Side-chain swaps in a nanobody against a bacterial response regulator

The target is a putative bacterial response regulator with a CheY-like receiver and an AAA-type ATPase, shown here as what may be a single domain: MIKLLLVEDDPQVRSMLSETLRQEGYEVVEAANGREAIAAYKASPADLVITDIIMPEQDGVETIHSLRRDFPQAKIIAISGGSANVRGEYLLGTADALGAMKTFKKPVDINLLLKTIADLLGAKT

The starting binder is a nanobody (VHH): EVQLVESGGGVVQPGGSLRLSCVASRITFSRDDMAWYRQTPGNQRDWLATILSSGTQFYADSVKGRFTVSRDNAKNTVYLQMNSLRPEDTALYYCRDLDTDYWGQGTLVTVSS

Backbone model:
Amino acid sequence: MIKLLLVEDDPQVRSMLSETLRQEGYEVVEAANGREAIAAYKASPADLVITDIIMPEQDGVETIHSLRRDFPQAKIIAISGGSANVRGEYLLGTADALGAMKTFKKPVDINLLLKTIADLLGAKT
Amino acid sequence: EVQLVESGGGVVQPGGSLRLSCVASRITFSRDDMAWYRQTPGNQRDWLATILSSGTQFYADSVKGRFTVSRDNAKNTVYLQMNSLRPEDTALYYCRDLDTDYWGQGTLVTVSS
């Protein structure tokens, strides 16, 4: 079974996304911040990490950096929360430079996200 | 140096419960993230549960709702409470210190009628 690590600090958004992903047949590990995400990945590496890059205590850019440094094989999708501002665009560019495989702006197009996951993990669309 | 010693394994009937313990020798255990795994012969170790130094817990879907991880930092101990045990839970159970990558020697759990 394909395992996803979902990093999202908003519990309502996290619950909605994780339920959607589980309905598609994925196992989902939920983390509320980068600290939790790094520990969860180390304990049991996920096939794909989906992380919000704007989080209050530790931003997702630091999470991507740490995962890519310690686990070069990590596959990562970055999502910018954010009221369509220059900071969100800057952070997505930084996430891409650090090795995120795909980037999304919020609000996330769920159908596009699901297709992207399938393409990155080699499943039929 | 970190040494981890698991205990509490044994033979139990299906539907039964066991509580495993993992005692660490290092005084700074309270800062470490800890995890439980199990292994059947000829297979890789399967991750079951993680408990962070903060107390936050993660579970594999296969054991969620049946297993509970907890810690007692005063005793340098991590626990795995296993309920509603099934024959497929028969395995050698290990704890791991995620900060040091040390593993215990394992404790055997057998679930059989």

Numbering runs sequentially along each chain, not by an antibody scheme. The site centers on a target helix carrying R35, E36, A39, A40, K42 and A43, followed by loop residue S44. Alongside lie strand residues K3 and E27 through E30, and R22 from another helix. The nanobody meets this surface with its CDR loops and with framework residues Y37, W47, D61 and K64.

All structures and binding verdicts here are computed, and none has been tested at the bench. Each candidate is built on the template, meaning the best design so far, and compared with it. Swapped positions always belong to the nanobody.

The first candidate swaps S to R at position 53 in CDR2 and R to Y at position 96 in CDR3. S53 hydrogen bonds to target R35, while R96 only grazes target K42 and A43. In silico, the pair should lower affinity sharply. No reliable binding pose emerges. An arginine facing R35 could repel it, but the two swaps cannot be separated. The template stands.

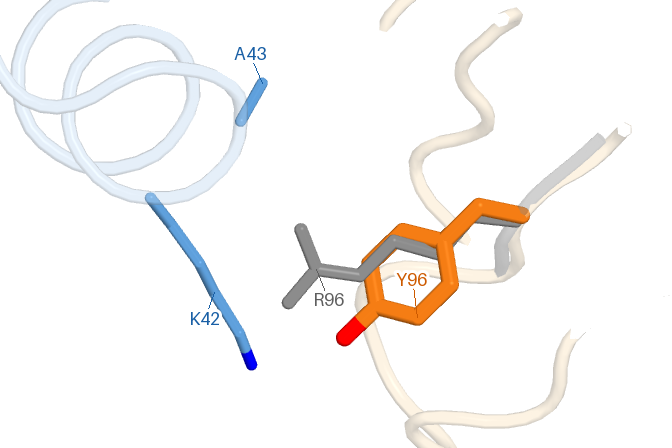
R to Y at 96, laid onto the template's pose near K42 and A43, with the old side chain gray, the new one orange and target residues blue. Only one of the repeated predictions is pictured each time, with dashes for its possible hydrogen bonds; the text goes by what most predictions agree on, which may be fewer bonds.

Next come F to L at position 58 in CDR2 and D to N at position 101 in CDR3. F58 rests against target E36, and D101 brushes target K42. Relative to the template, the pair is likely highly beneficial for binding. L58 packs against target A40, and N101 has no lasting contact. Elsewhere, binder L52 gains packing on target R35, and binder D61 loses its backbone hydrogen bond to target E27. Leucine may fit against the helix more easily than a rigid ring, though neither swap is tested alone. Both enter the template.

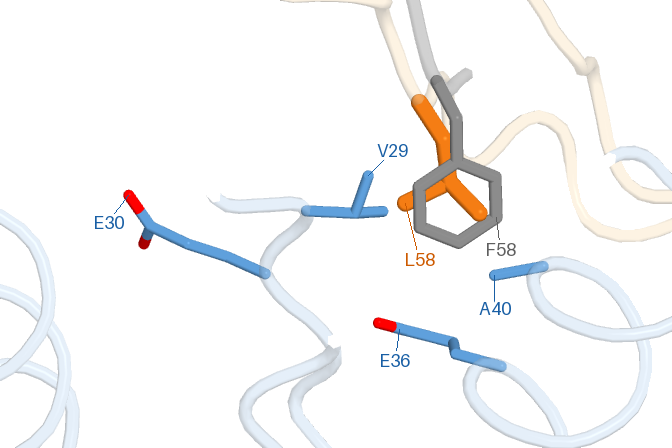
F to L at 58, with target V29, E30, E36 and A40.

The next candidate has D to E at position 33 in CDR1 and L to A at position 98 in CDR3. D33 forms a salt bridge with target R35, and L98 lies against target A43. With both in the sequence, predicted affinity is much lower. The complex cannot be modelled with confidence. Glutamate keeps the charge but may reach too far, and alanine gives up most of leucine's nonpolar surface; either could be responsible.

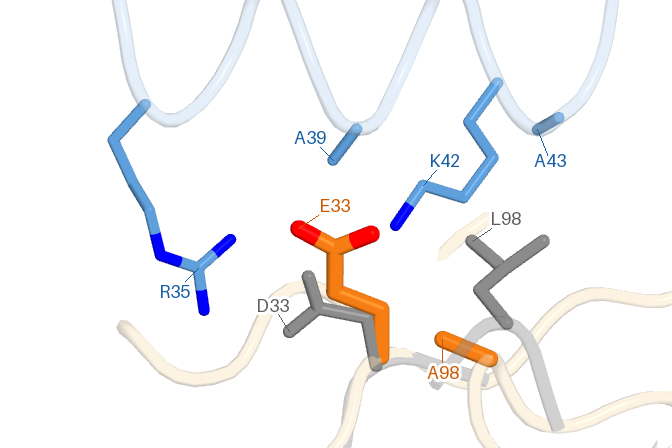
D to E at 33 and L to A at 98, laid onto the template's pose beside target R35, A39, K42 and A43.

A single swap follows, T to S at position 56 in CDR2, where threonine packs against target E36. In silico, this should raise affinity. S56 keeps the packing and adds a hydrogen bond to E36. Without the methyl group, the hydroxyl is probably freer to turn toward the glutamate. S56 is carried forward.

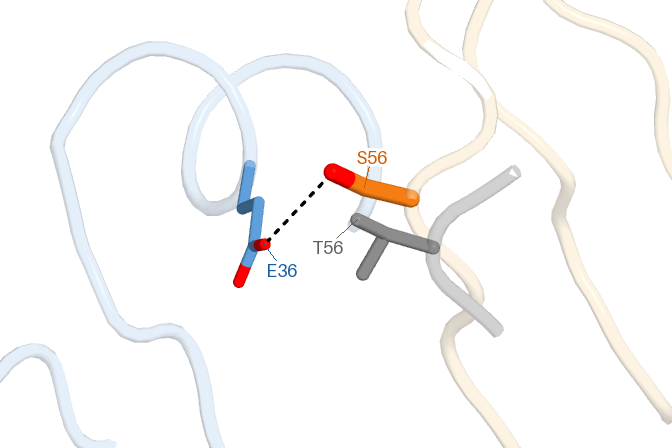
T to S at 56, with target E36.

Now D to S at position 33 is paired with L to V at position 52 in CDR2. D33 holds the salt bridge to target R35, and L52 lies across target R35, E36 and A39. The combination is likely detrimental to binding. V52 still packs on the same residues, whereas S33 has no salt bridge and only skims target A39. The missing charge pair is the more obvious explanation, although the shorter valine may contribute. The template keeps D33 and L52.

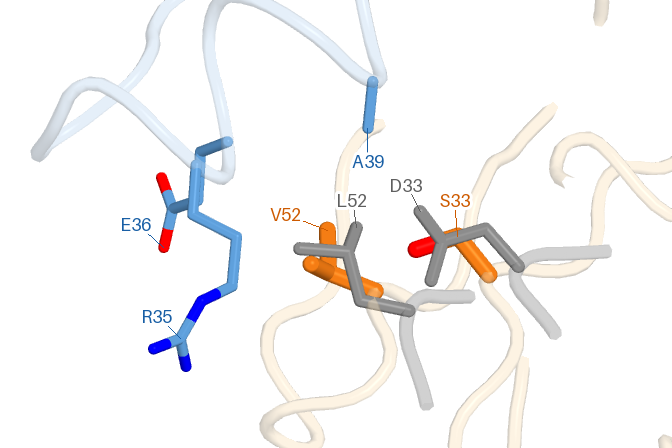
L to V at 52 and D to S at 33, with target R35, E36 and A39.

Another candidate takes D to N at position 33 and L to Q at position 98, the partners of target R35 and A43 respectively. Once these are in place, affinity is expected to be far lower. No dependable pose is found. Asparagine has aspartate's shape without its charge, and glutamine brings a polar group to a methyl side chain. Both are plausible costs, and their shares are unknown.

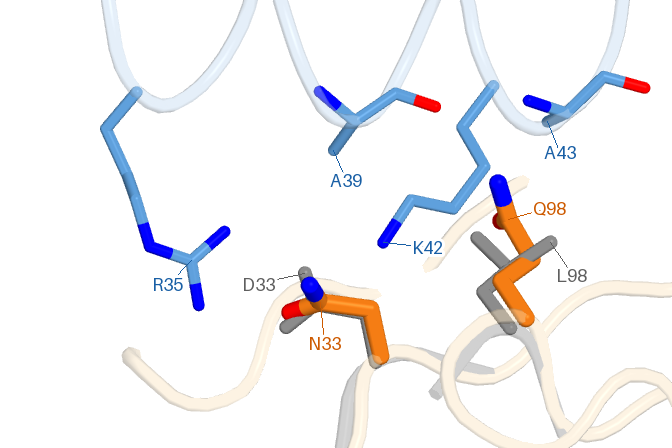
D to N at 33 and L to Q at 98, laid onto the template's pose beside target R35, A39, K42 and A43.

Next are L to K at position 58 and L to I at position 98. In the template, L58 covers target E36 and A40, and L98 covers target A43. In silico, these swaps should lower affinity substantially. The binder's placement becomes uncertain. Lysine might seem a match for the nearby glutamates, but its charge could sit poorly against A40. Isoleucine, branched close to the backbone, may also fail to reproduce leucine's fit.

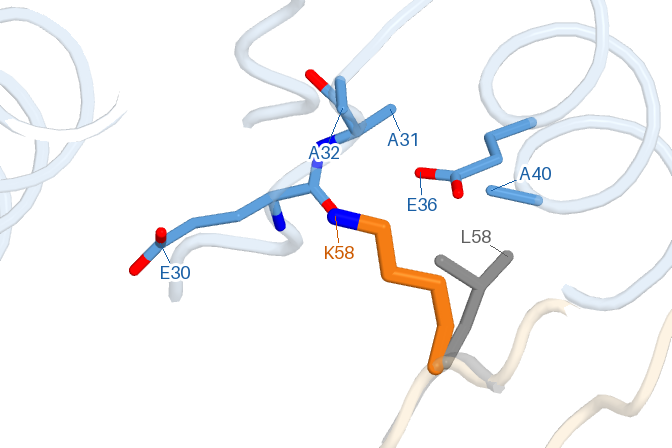
L to K at 58, laid onto the template's pose near target E30, E36 and A40.

L to Y at position 52 is tried alone, replacing the side chain that spans target R35, E36 and A39. It is likely strongly detrimental to binding, and it yields no trustworthy pose. A large ring may be too much for a spot so close to the helix.

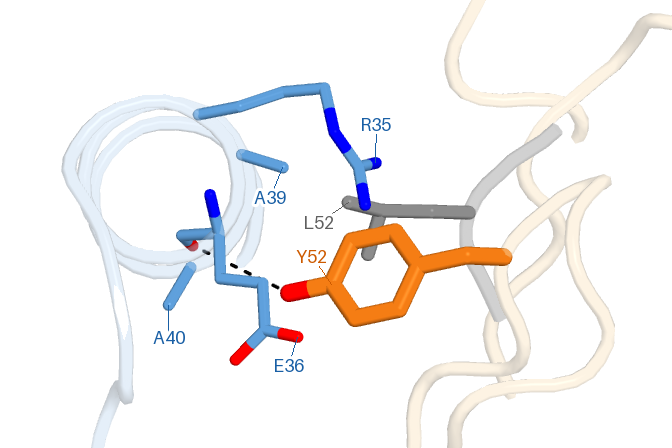
L to Y at 52, with target R35, E36, A39 and A40.

L to F at position 52 puts a ring without a hydroxyl in place of the same leucine contacts. With it in the sequence, predicted affinity is again much lower, and the pose is unresolved. Tyrosine's hydroxyl is therefore unlikely to be the whole problem, which points to the bulk or flatness of the ring.

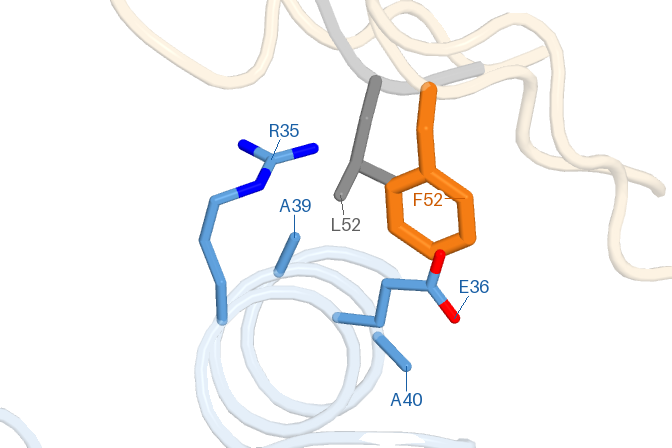
L to F at 52, with target R35, E36, A39 and A40.

L to S at position 52 offers that stretch of helix a small polar side chain. In silico, it should lower affinity greatly. No convincing complex forms. Serine probably leaves target A39 and the carbon stems of R35 and E36 uncovered, so simply avoiding bulk is not enough.

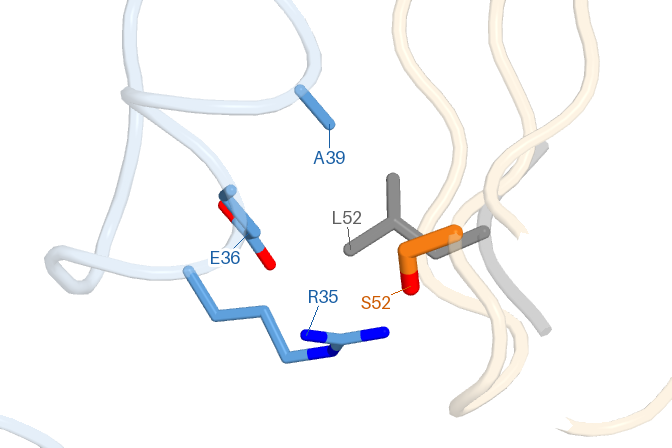
L to S at 52, with target R35, E36 and A39.

L to N at position 52 sets an amide of roughly leucine's shape against the same residues. This is likely very detrimental to binding, with no reliable pose. Taken together, the swaps here suggest a need for both moderate size and nonpolar character. L52 stays.

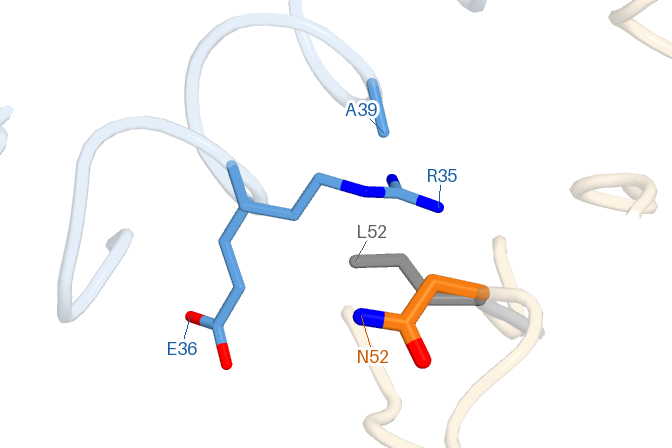
L to N at 52, laid onto the template's pose beside target R35, E36 and A39.

The next swap is R to I at position 96, where arginine makes only glancing contact with target K42 and A43. Once isoleucine is there, affinity is expected to be far lower. The model finds no secure placement. Such light contacts do not explain the loss; R96 may instead support the shape of CDR3.

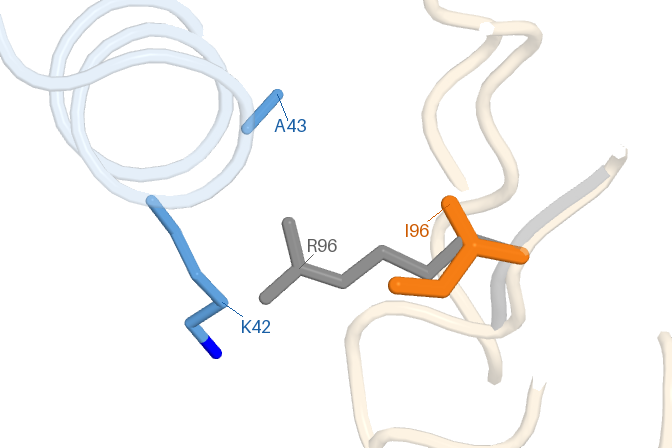
R to I at 96, laid onto the template's pose near target K42 and A43.

D to T at position 33 comes with L to F at position 58. The aspartate pairs with target R35, and the leucine packs on target E36 and A40. In silico, the two should lower affinity steeply. No credible pose results. Threonine cannot form the salt bridge, and phenylalanine reverses part of an earlier favorable pair. The starting design does dock with F58, so the ring alone seems an incomplete explanation.

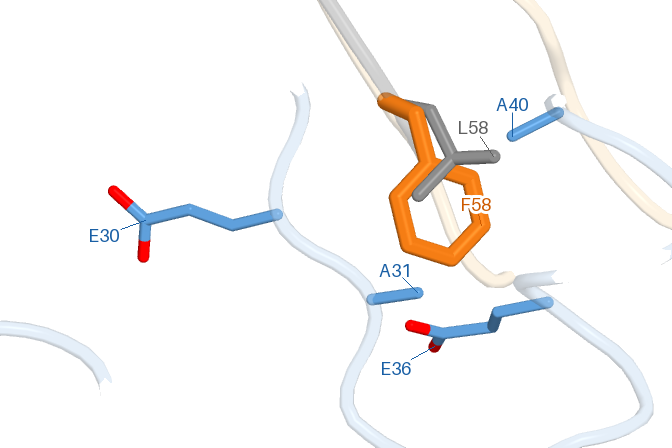
L to F at 58, laid onto the template's pose near target E30, E36 and A40.

Another pair is L to Y at position 58 and R to G at position 96, altering the packing on target E36 and A40 and the faint contact with target K42 and A43. It is likely highly detrimental to binding, and the binding mode is left undefined. Tyrosine may crowd the helix and glycine may loosen CDR3. Since replacing R96 alone already scores poorly, this says little about tyrosine.

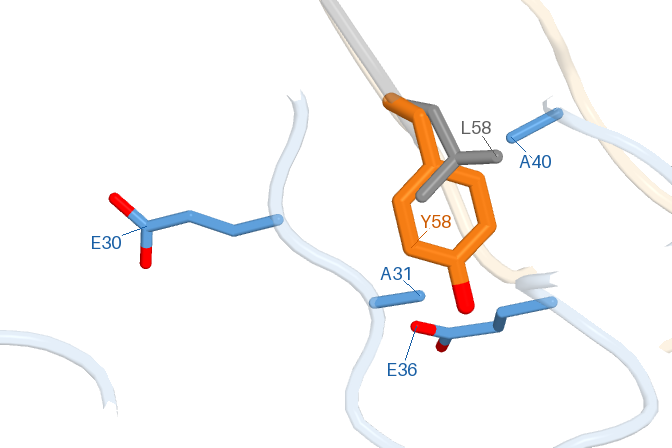
L to Y at 58, laid onto the template's pose near target E30, E36 and A40.

L to H at position 58 changes only the residue lying on target E36 and A40. With histidine in the sequence, predicted affinity is much lower. No well-supported pose appears. A flat, polar ring probably suits the A40 methyl less well than leucine does, in line with the other swaps here.

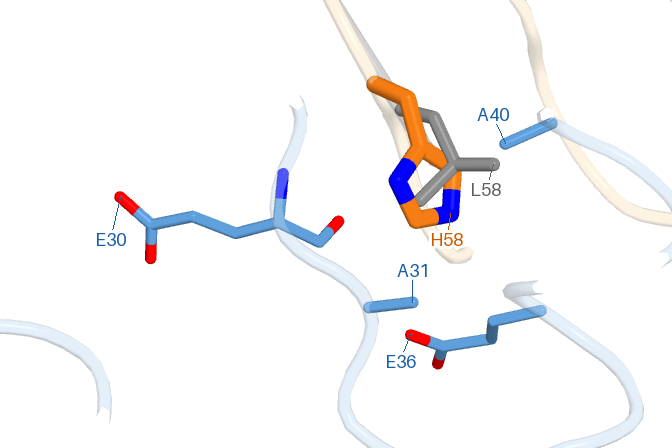
L to H at 58, with target E30, A31, E36 and A40.

Next is T to H at position 50 in CDR2, where threonine just reaches target A43. In silico, this should lower affinity markedly. The binder cannot be placed with confidence. Light contact need not mean spare room, and histidine may be too large for the gap facing the helix.

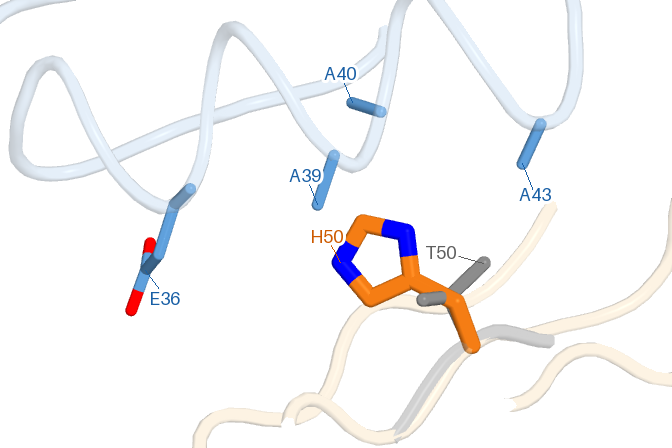
T to H at 50, laid onto the template's pose near target E36, A39, A40 and A43.

A to I at position 35 in CDR1 is combined with S to N at position 53. Binder A35 has no persistent target contact, while S53 hydrogen bonds to target R35. The pair is likely strongly detrimental to binding, and no dependable pose is obtained. Isoleucine could crowd neighboring side chains, or asparagine could misplace the hydrogen bond.

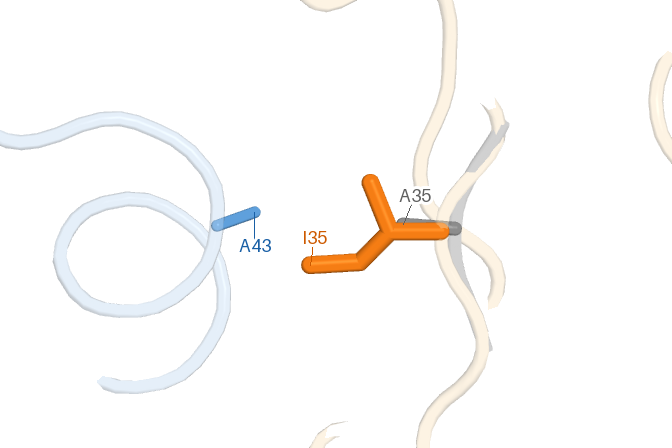
A to I at 35, laid onto the template's pose near target A43.

D to F at position 33 is joined by S to T at position 56. D33 has the salt bridge to target R35, and S56 packs on and hydrogen bonds to target E36. With both swaps in, affinity is expected to be far lower. The pose is again unresolved. Earlier designs dock with T56, so the bulky, uncharged F33 is the stronger suspect, though it is not tested alone.

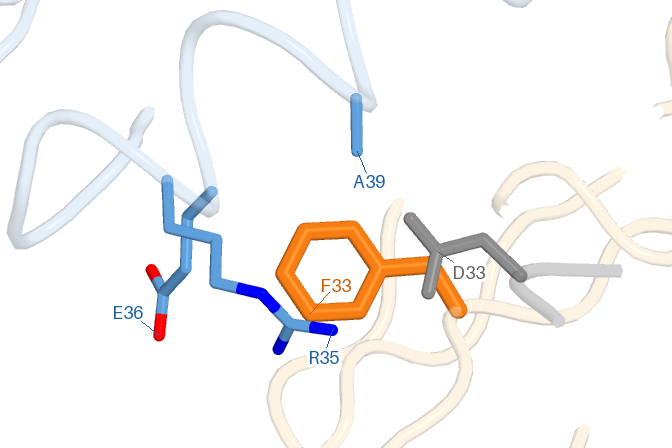
D to F at 33, with target R35, E36 and A39.

The best design overall carries T to S at position 56, F to L at position 58 and D to N at position 101: EVQLVESGGGVVQPGGSLRLSCVASRITFSRDDMAWYRQTPGNQRDWLATILSSGSQLYADSVKGRFTVSRDNAKNTVYLQMNSLRPEDTALYYCRDLDTNYWGQGTLVTVSS

It is predicted to bind far better than the start, with moderate confidence in the interface. Its framework contributes too. Binder Y37 hydrogen bonds to the backbone of target A43, and W47 packs on target V29, A43 and S44. Binder D61 forms a salt bridge with target R22 and a hydrogen bond to the backbone of target V28. Binder K64 pairs with target E30, although it also sits near the like charge of R22.

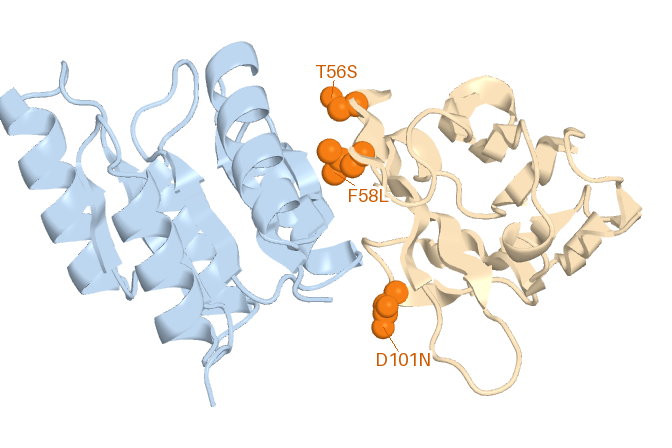
The whole final complex, with the target pale blue, the binder pale orange and side chains that differ from the start as orange spheres.

For this target, the predictions favor medium-sized aliphatic side chains on the alanine-rich helix face, with short polar partners for its charged residues. That means leucine at binder position 52 over target R35, E36 and A39, at 58 over A40, and probably at 98 over A43. Target R35 is best served by D33 and S53, and target E36 by a serine at 56. Support for D33, S53 and L98 comes only from paired swaps, and N101 has no demonstrated role of its own. The predictions argue against rings or small polar residues at 52, histidine at 50 or 58, giving up the salt bridge at 33, and replacing R96 merely because it makes little contact with the target.